Interviewer: An aspartate stands among the largely nonpolar and aromatic side chains of a helical patch on an HPt domain-containing protein from Flavobacterium, our target.

The target sequence is MEKPNIEYINKLSRNEEVIKQKFIAVLKFELPIEVDAYYVSLHLKKWPQTMECIHKLKHKIAILGLENSYHLADEYEKSDPGSRKDLQLAFEKTLTLMLHFVNGI

The starting nanobody is QVQLVESGGGLVQAGGSLRLSCAASGIISSFNMMGWYRQAPGKERELVAGIILRTGTTYYADSVKGRFTISRDNAKNTVYLQMNSLKPEDTAVYYCAADRFYGGESAYWGQGTQVTVSS

Folding the sequences together gives this model.
Amino acid sequence: MEKPNIEYINKLSRNEEVIKQKFIAVLKFELPIEVDAYYVSLHLKKWPQTMECIHKLKHKIAILGLENSYHLADEYEKSDPGSRKDLQLAFEKTLTLMLHFVNGI
Amino acid sequence: QVQLVESGGGLVQAGGSLRLSCAASGIISSFNMMGWYRQAPGKERELVAGIILRTGTTYYADSVKGRFTISRDNAKNTVYLQMNSLKPEDTAVYYCAADRFYGGESAYWGQGTQVTVSS
């Protein structure tokens, strides 16, 4: 089971602590907002807006090193209604994992 | 464990108003949203209005925008739905919901309160 990590953030920041903390602060601020926007659009049954939210969240998934989850999110974004349910469930588990991880760093 | 208790439903003439209340007992700090859904006979349950607990942001189904207002009393863990300019098509059982949005959990639901709008 893959786990979120900050290895990509470390690389982007070249391990400079000030720059690393700026990336983390942006992530802590943006992720909950983007997750909320996803669920709001989903509850309102507005799929085009939901797709935009998934697209933004894919960037956060990539930043946290979740390669398999990134590909799954890409599949979900492109999904047909008939195949969407399992992808949605897995994607939402990834969101929960990300929120927990980000809260703890 | 969270329990949700709705009140304020009833019979009202078209053009009238009602105010629904939803009191939550238990700890709701881990929830993302509280809100209202409705279900008319023979139809699927649909979202009416929601409030994001972290930010206070409100959102509404297109069919009720401008007529309904959701609000929250943080001190009492209570959410309200002010329903103005009611129409016969608003007739439904209204359910309060609390939702974490994640973890495979179903939302918590109240038992529902009937709203009937007569012409």

Numbering runs sequentially along each chain, not by an antibody scheme. How do they meet?

Designer: That aspartate, Asp36, pairs with binder Arg54 and hydrogen-bonds to binder Asn32. The binder's CDR2 loop covers target Val40 and Leu44, while CDR3 reaches Tyr39, His43 and Thr96. All structures and binding changes here are computed, not measured.

Interviewer: Do valine in place of Met33 and isoleucine in place of Tyr102 weaken or strengthen binding?

Designer: They weaken predicted binding. Val33 in CDR1 sits closer against target His43, but Ile102 gives up the tyrosine's contact with target Thr96. The binder shifts, and its Glu44 loses a salt bridge to target Lys45.

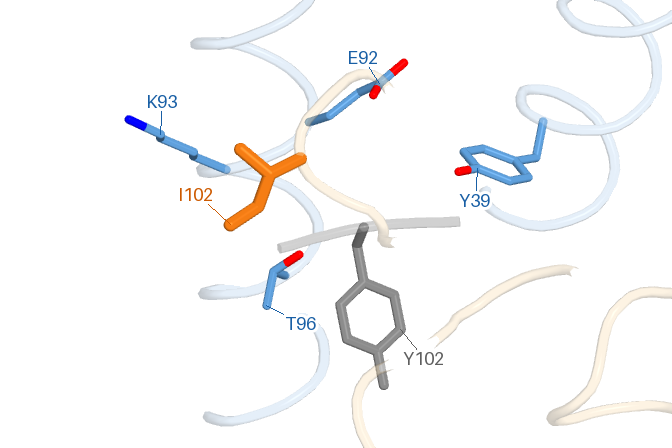
Isoleucine in place of Tyr102 near target Tyr39, Lys93 and Thr96, with the old side chain gray, the new orange and target residues blue. Throughout, dashed lines are the polar contacts of just the one model drawn; some don't hold up in repeat predictions, and the text doesn't count them.

Interviewer: Say whether aspartate in place of Phe101 raises binding.

Designer: It doesn't; predicted binding is about flat. This CDR3 residue loses its packing on target Tyr39 and His43, but the binder resettles and CDR2 gains contacts with target Asp36 and Leu99, perhaps compensating. The starting design remains the current lead.

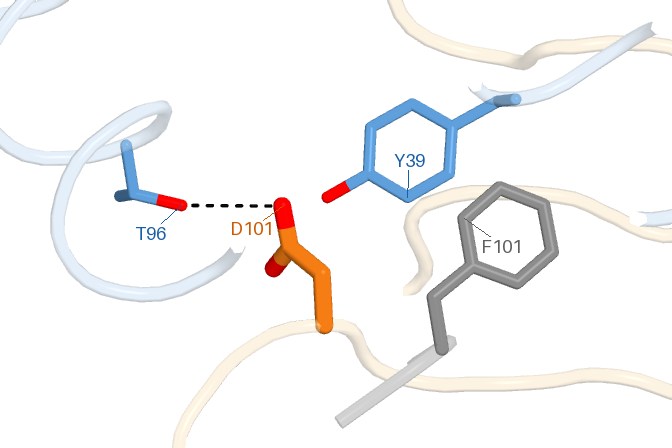
Aspartate in place of Phe101 near target Tyr39 and Thr96, the old binder overlaid on the new pose.

Interviewer: Could histidine in place of Arg54 give a tighter hold?

Designer: No, a far looser one is predicted, with no dependable binding position. Arginine rests on target Pro32 and pairs with Asp36. Histidine, shorter and mostly uncharged, probably cannot sustain that salt bridge.

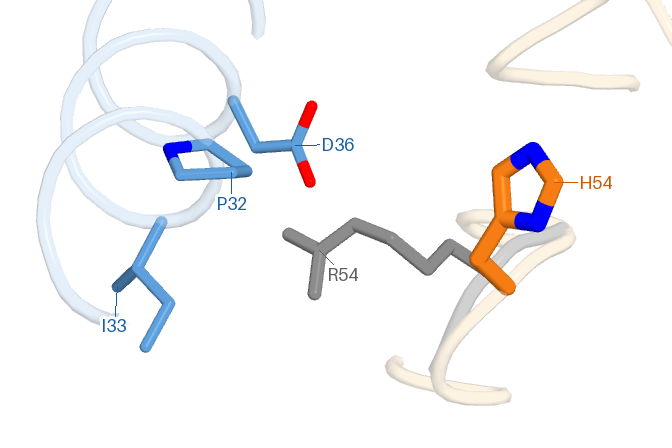
Histidine in place of Arg54, overlaid on the earlier pose near target Pro32 and Asp36.

Interviewer: What is the expected effect of isoleucine in place of Tyr59 with aspartate in place of Phe101?

Designer: Binding is expected to diminish greatly, and the docking becomes uncertain. Asp101 alone is tolerated, so suspicion falls on losing the CDR2 tyrosine ring that covers target Val40 and Leu44.

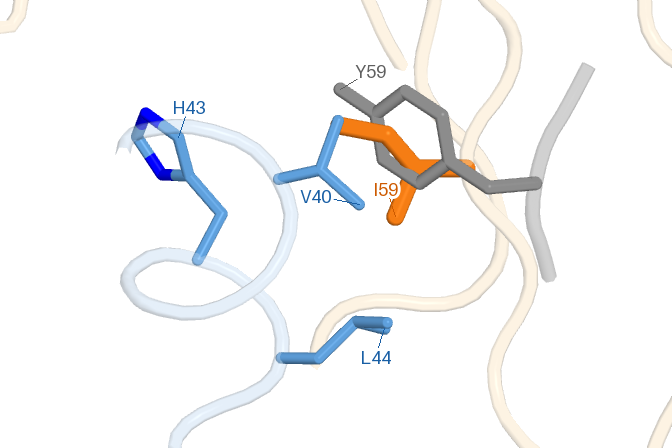
Isoleucine in place of Tyr59 near target Val40, His43 and Leu44.

Interviewer: Does tryptophan in place of both Arg54 and Phe101 weaken or strengthen binding?

Designer: It weakens predicted binding drastically, leaving no reliable arrangement. Tryptophan cannot supply arginine's charge to target Asp36, and a bigger ring may crowd target Tyr39 and His43. Their effects can't be separated.

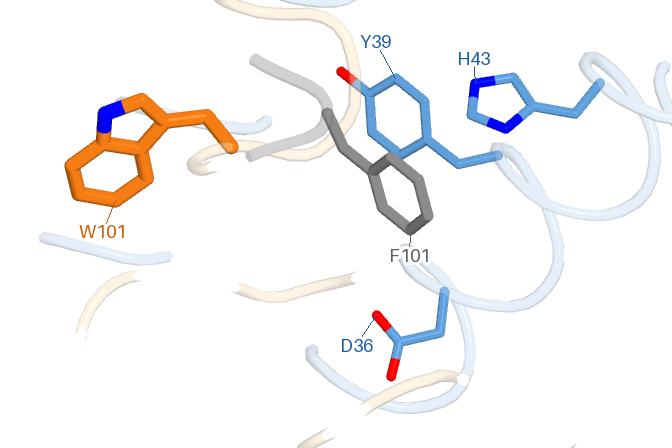
Tryptophan in place of Phe101, overlaid on the earlier pose near target Tyr39 and His43.

Interviewer: Say whether tyrosine in place of Ile52 and tryptophan in place of Tyr59 raise binding.

Designer: They don't; predicted binding drops sharply, without a convincing complex. Both original CDR2 residues lean on target Val40, where there may be too little room to enlarge them together.

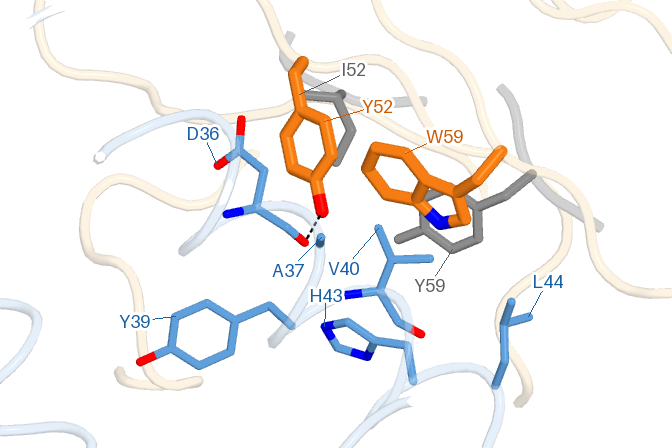
Tyrosine in place of Ile52 and tryptophan in place of Tyr59 near target Val40 and Leu44.

Interviewer: Could glutamate in place of Phe101 tighten the hold?

Designer: Yes, the modelled hold is tighter, and this variant becomes the current lead. Glutamate only grazes target Tyr39, Thr96 and Leu99, but the binder moves: its Met33 meets target His43, Arg54 reaches Leu99, and Thr55 hydrogen-bonds to Asp36. Binder Lys65 also leaves the like-charged target Lys46. The repositioning may explain the gain, though aspartate brings some of the same contacts without improvement.

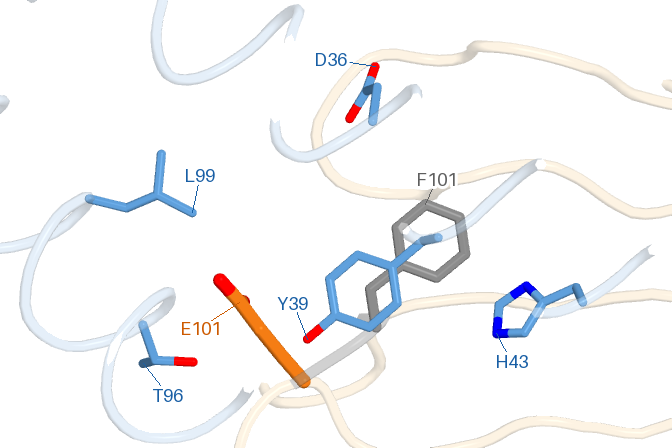
Glutamate in place of Phe101 near target Tyr39, Thr96 and Leu99.

Interviewer: What should we expect from serine in place of Arg54 and valine in place of Gly103?

Designer: Greatly diminished binding is expected. Serine loses arginine's contacts with target Asp36 and Leu99, and Val103 in CDR3 finds no lasting partner. The binder shifts, taking its Tyr102 off target Lys93.

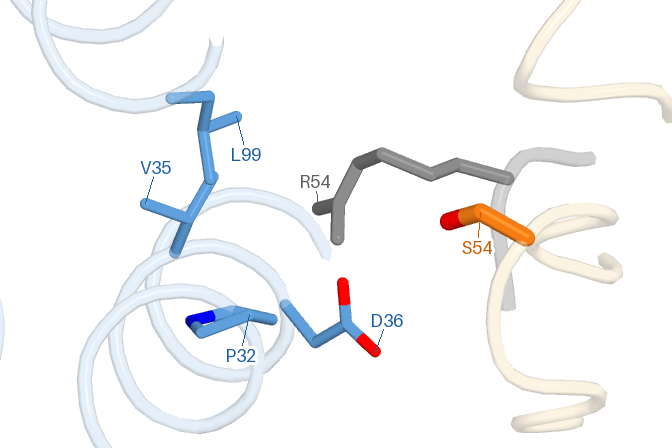
Serine in place of Arg54 near target Asp36 and Leu99.

Interviewer: Does lysine in place of Glu105 weaken or strengthen binding?

Designer: It weakens it greatly in the prediction. This CDR3 glutamate only brushes target Lys85; lysine makes no stable contact, and binder Arg54 leaves target Leu99. Charge repulsion is plausible, but such sparse contacts hardly explain so large a fall.

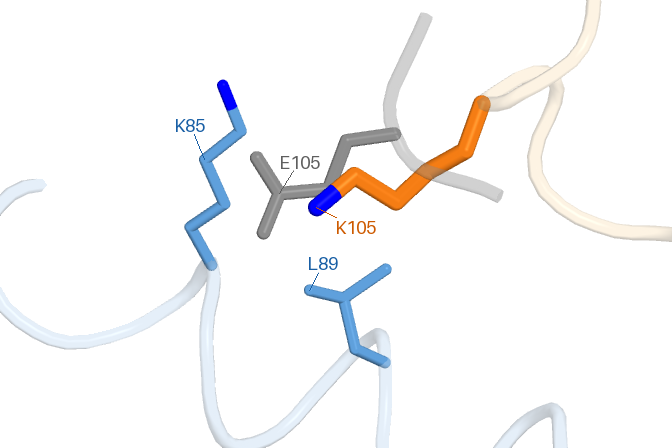
Lysine in place of Glu105 near target Lys85 and Leu89.

Interviewer: Say whether glutamine in place of Tyr59 raises binding.

Designer: It doesn't; predicted binding falls steeply, and the binder's placement is unclear. In the current lead, tyrosine spans target Val40, His43 and Leu44 and hydrogen-bonds to His43. Glutamine can form hydrogen bonds, but presumably can't replace that broad ring.

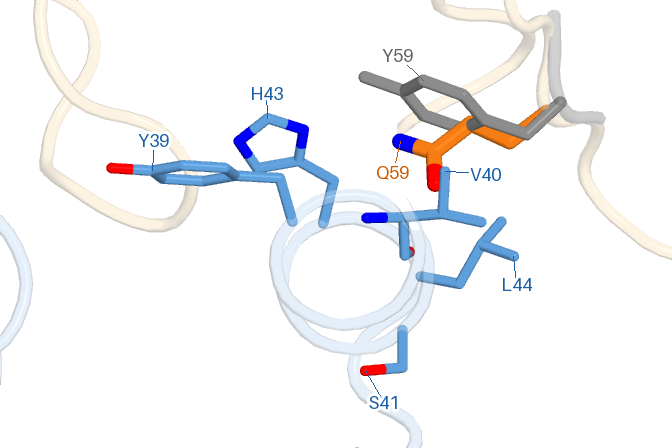
Glutamine in place of Tyr59, overlaid on the earlier pose near target Val40, His43 and Leu44.

Interviewer: Could serine in place of Thr55 and glycine in place of Tyr102 give a tighter hold?

Designer: Yes, a tighter hold is predicted, and both carry into the current lead. Serine keeps the hydrogen bond to target Asp36. Glycine trades packing on target Lys93 and Thr96 for a backbone hydrogen bond to Thr96, perhaps by letting the loop approach. Neither substitution can be credited alone.

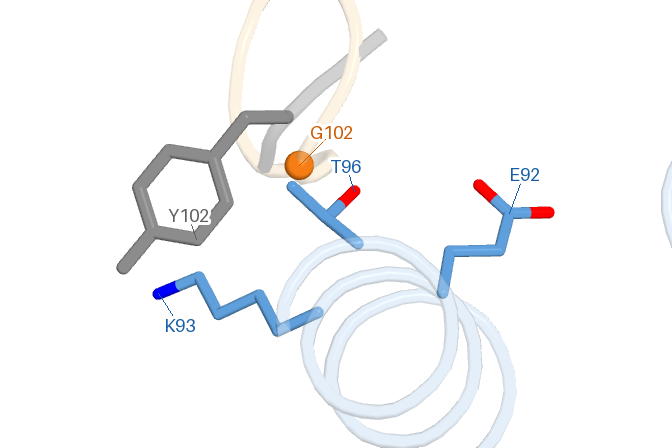
Glycine in place of Tyr102 near target Glu92, Lys93 and Thr96.

Interviewer: What is the expected effect of leucine in place of Arg54 and alanine in place of Thr57?

Designer: Binding is expected to diminish severely, with no trustworthy fit. Both original CDR2 side chains bond to target Asp36, and nonpolar replacements probably leave its charge poorly satisfied.

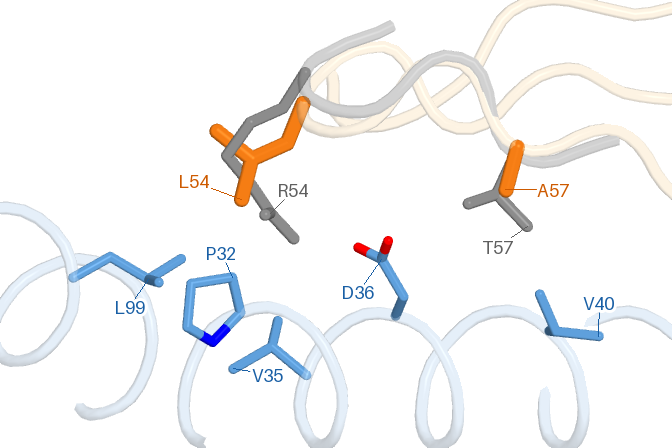
Leucine in place of Arg54 and alanine in place of Thr57, overlaid on the earlier pose near target Asp36.

Interviewer: Do glutamate in place of Met33 and tyrosine in place of Gly102 weaken or strengthen binding?

Designer: They weaken modelled binding. Glu33 gains a hydrogen bond to target His43 while binder Tyr59 loses its own, suggesting competition. The restored tyrosine lies against target Tyr39 and Glu92, without glycine's backbone bond to Thr96.

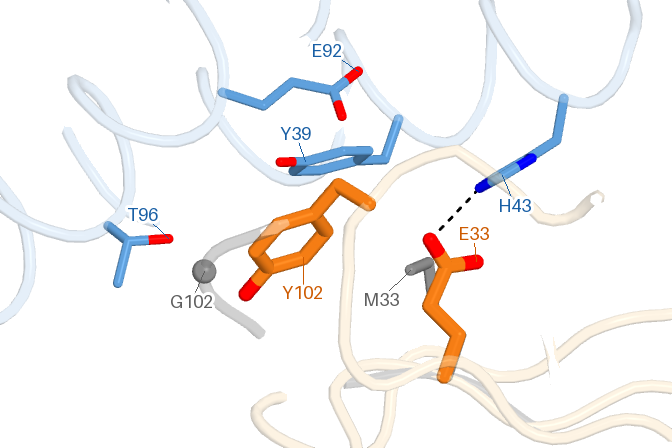
Glutamate in place of Met33 and tyrosine in place of Gly102 near target Tyr39, His43 and Glu92, the old binder overlaid on the new pose.

Interviewer: Say whether valine in place of Ile52 and arginine in place of Gly102 raise binding.

Designer: They don't; they lower predicted binding. Val52 settles against target Asp36 and Arg102 forms a salt bridge to it, but binder Ser55 and Thr57 lose their hydrogen bonds there. The new bridge seems to displace existing partners, and the backbone bond to target Thr96 goes too.

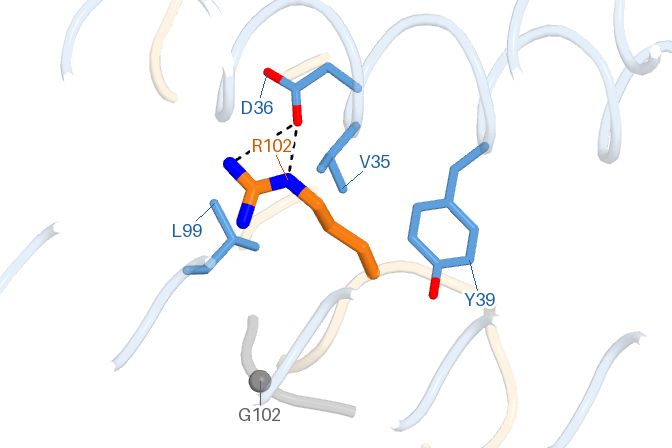
Arginine in place of Gly102 near target Val35, Asp36 and Tyr39, the old binder overlaid on the new pose.

Interviewer: Could phenylalanine in place of Met33 and serine in place of Thr57 tighten the hold?

Designer: No, the computed hold is much looser. Both keep their partners, target His43 and Asp36 respectively. However, binder Tyr59 loses His43, and framework Leu47 loses target Leu44. The rigid phenylalanine may crowd its neighbours, though serine could contribute.

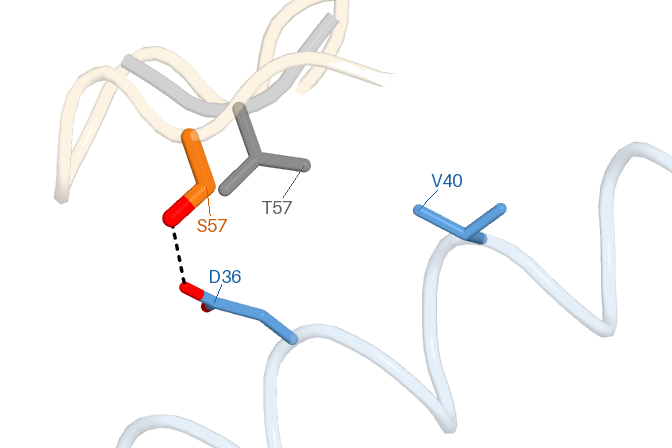
Serine in place of Thr57 near target Asp36 and Val40.

Interviewer: Briefly, what is expected from isoleucine in place of Met33 and leucine in place of Arg100?

Designer: Greatly enhanced binding is expected, making this variant the current lead. Isoleucine keeps target His43 and adds Tyr39. Binder Phe31 gains target Thr96 and His100, and Glu101 nestles against Tyr39. Binder position 100 has no persistent contact before or after, so any contribution is probably indirect, perhaps through CDR3's shape.

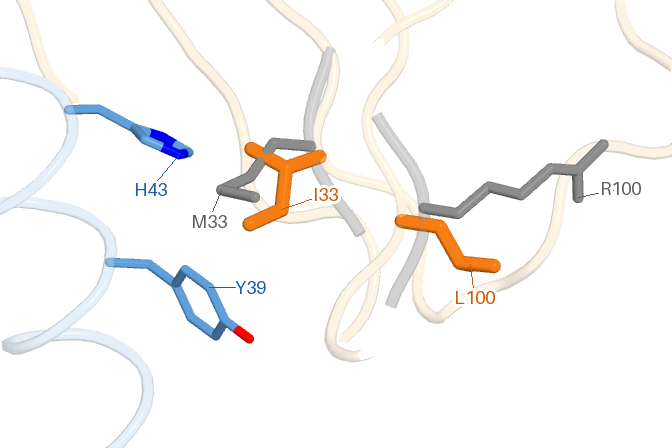
Isoleucine in place of Met33 and leucine in place of Arg100, shown with target Tyr39 and His43.

Interviewer: Do arginine in place of Phe31 and aspartate in place of Glu101 weaken or strengthen binding?

Designer: They weaken predicted binding. In a shifted pose, CDR1 position 31 abandons target Thr96, Leu99 and His100 for Tyr39. Asp101 pairs with target Lys85 but nears the like-charged Glu92. Lost packing and repulsion may outweigh the new salt bridge.

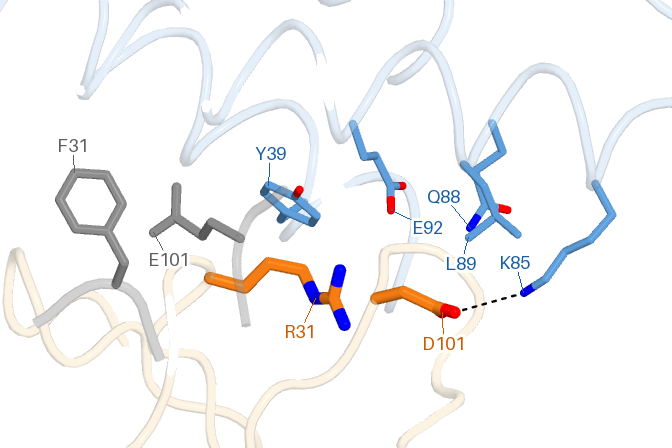
Arginine in place of Phe31 and aspartate in place of Glu101 near target Tyr39, Lys85 and Glu92, the old binder overlaid on the new pose.

Interviewer: Which design comes out best overall?

Designer: The one carrying Ile33, Ser55, Leu100, Glu101 and Gly102. Its interface is confidently modelled, and its predicted binding is far better than the start's.

Its sequence is QVQLVESGGGLVQAGGSLRLSCAASGIISSFNIMGWYRQAPGKERELVAGIILRSGTTYYADSVKGRFTISRDNAKNTVYLQMNSLKPEDTAVYYCAADLEGGGESAYWGQGTQVTVSS

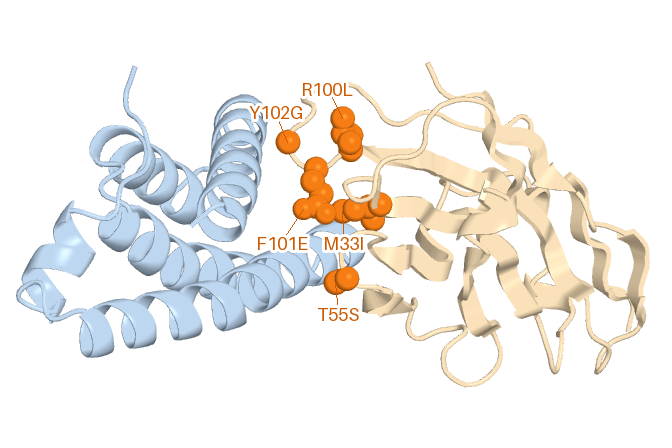
The final complex, with the target pale blue, the binder pale orange and the changed side chains as orange spheres.

Interviewer: What does this target want from a binder?

Designer: The predictions favor surrounding target Asp36 with a long positive side chain, Arg54, and small hydroxyl groups at binder positions 55 and 57. They favor nonpolar cover nearby: Tyr59 and Leu47 over target His43 and Leu44, Ile33 against Tyr39 and His43, and Phe31 across Thr96, Leu99 and His100. In CDR3, they favor Glu101, whose backbone bonds to target Thr96, beside a flexible Gly102, with Leu100 alongside.

They disfavor replacing Arg54 or Tyr59, reversing Glu105's charge, and combinations that add bulk around target Val40 or His43. New salt bridges and hydrogen bonds appear to help little when they cost established contacts.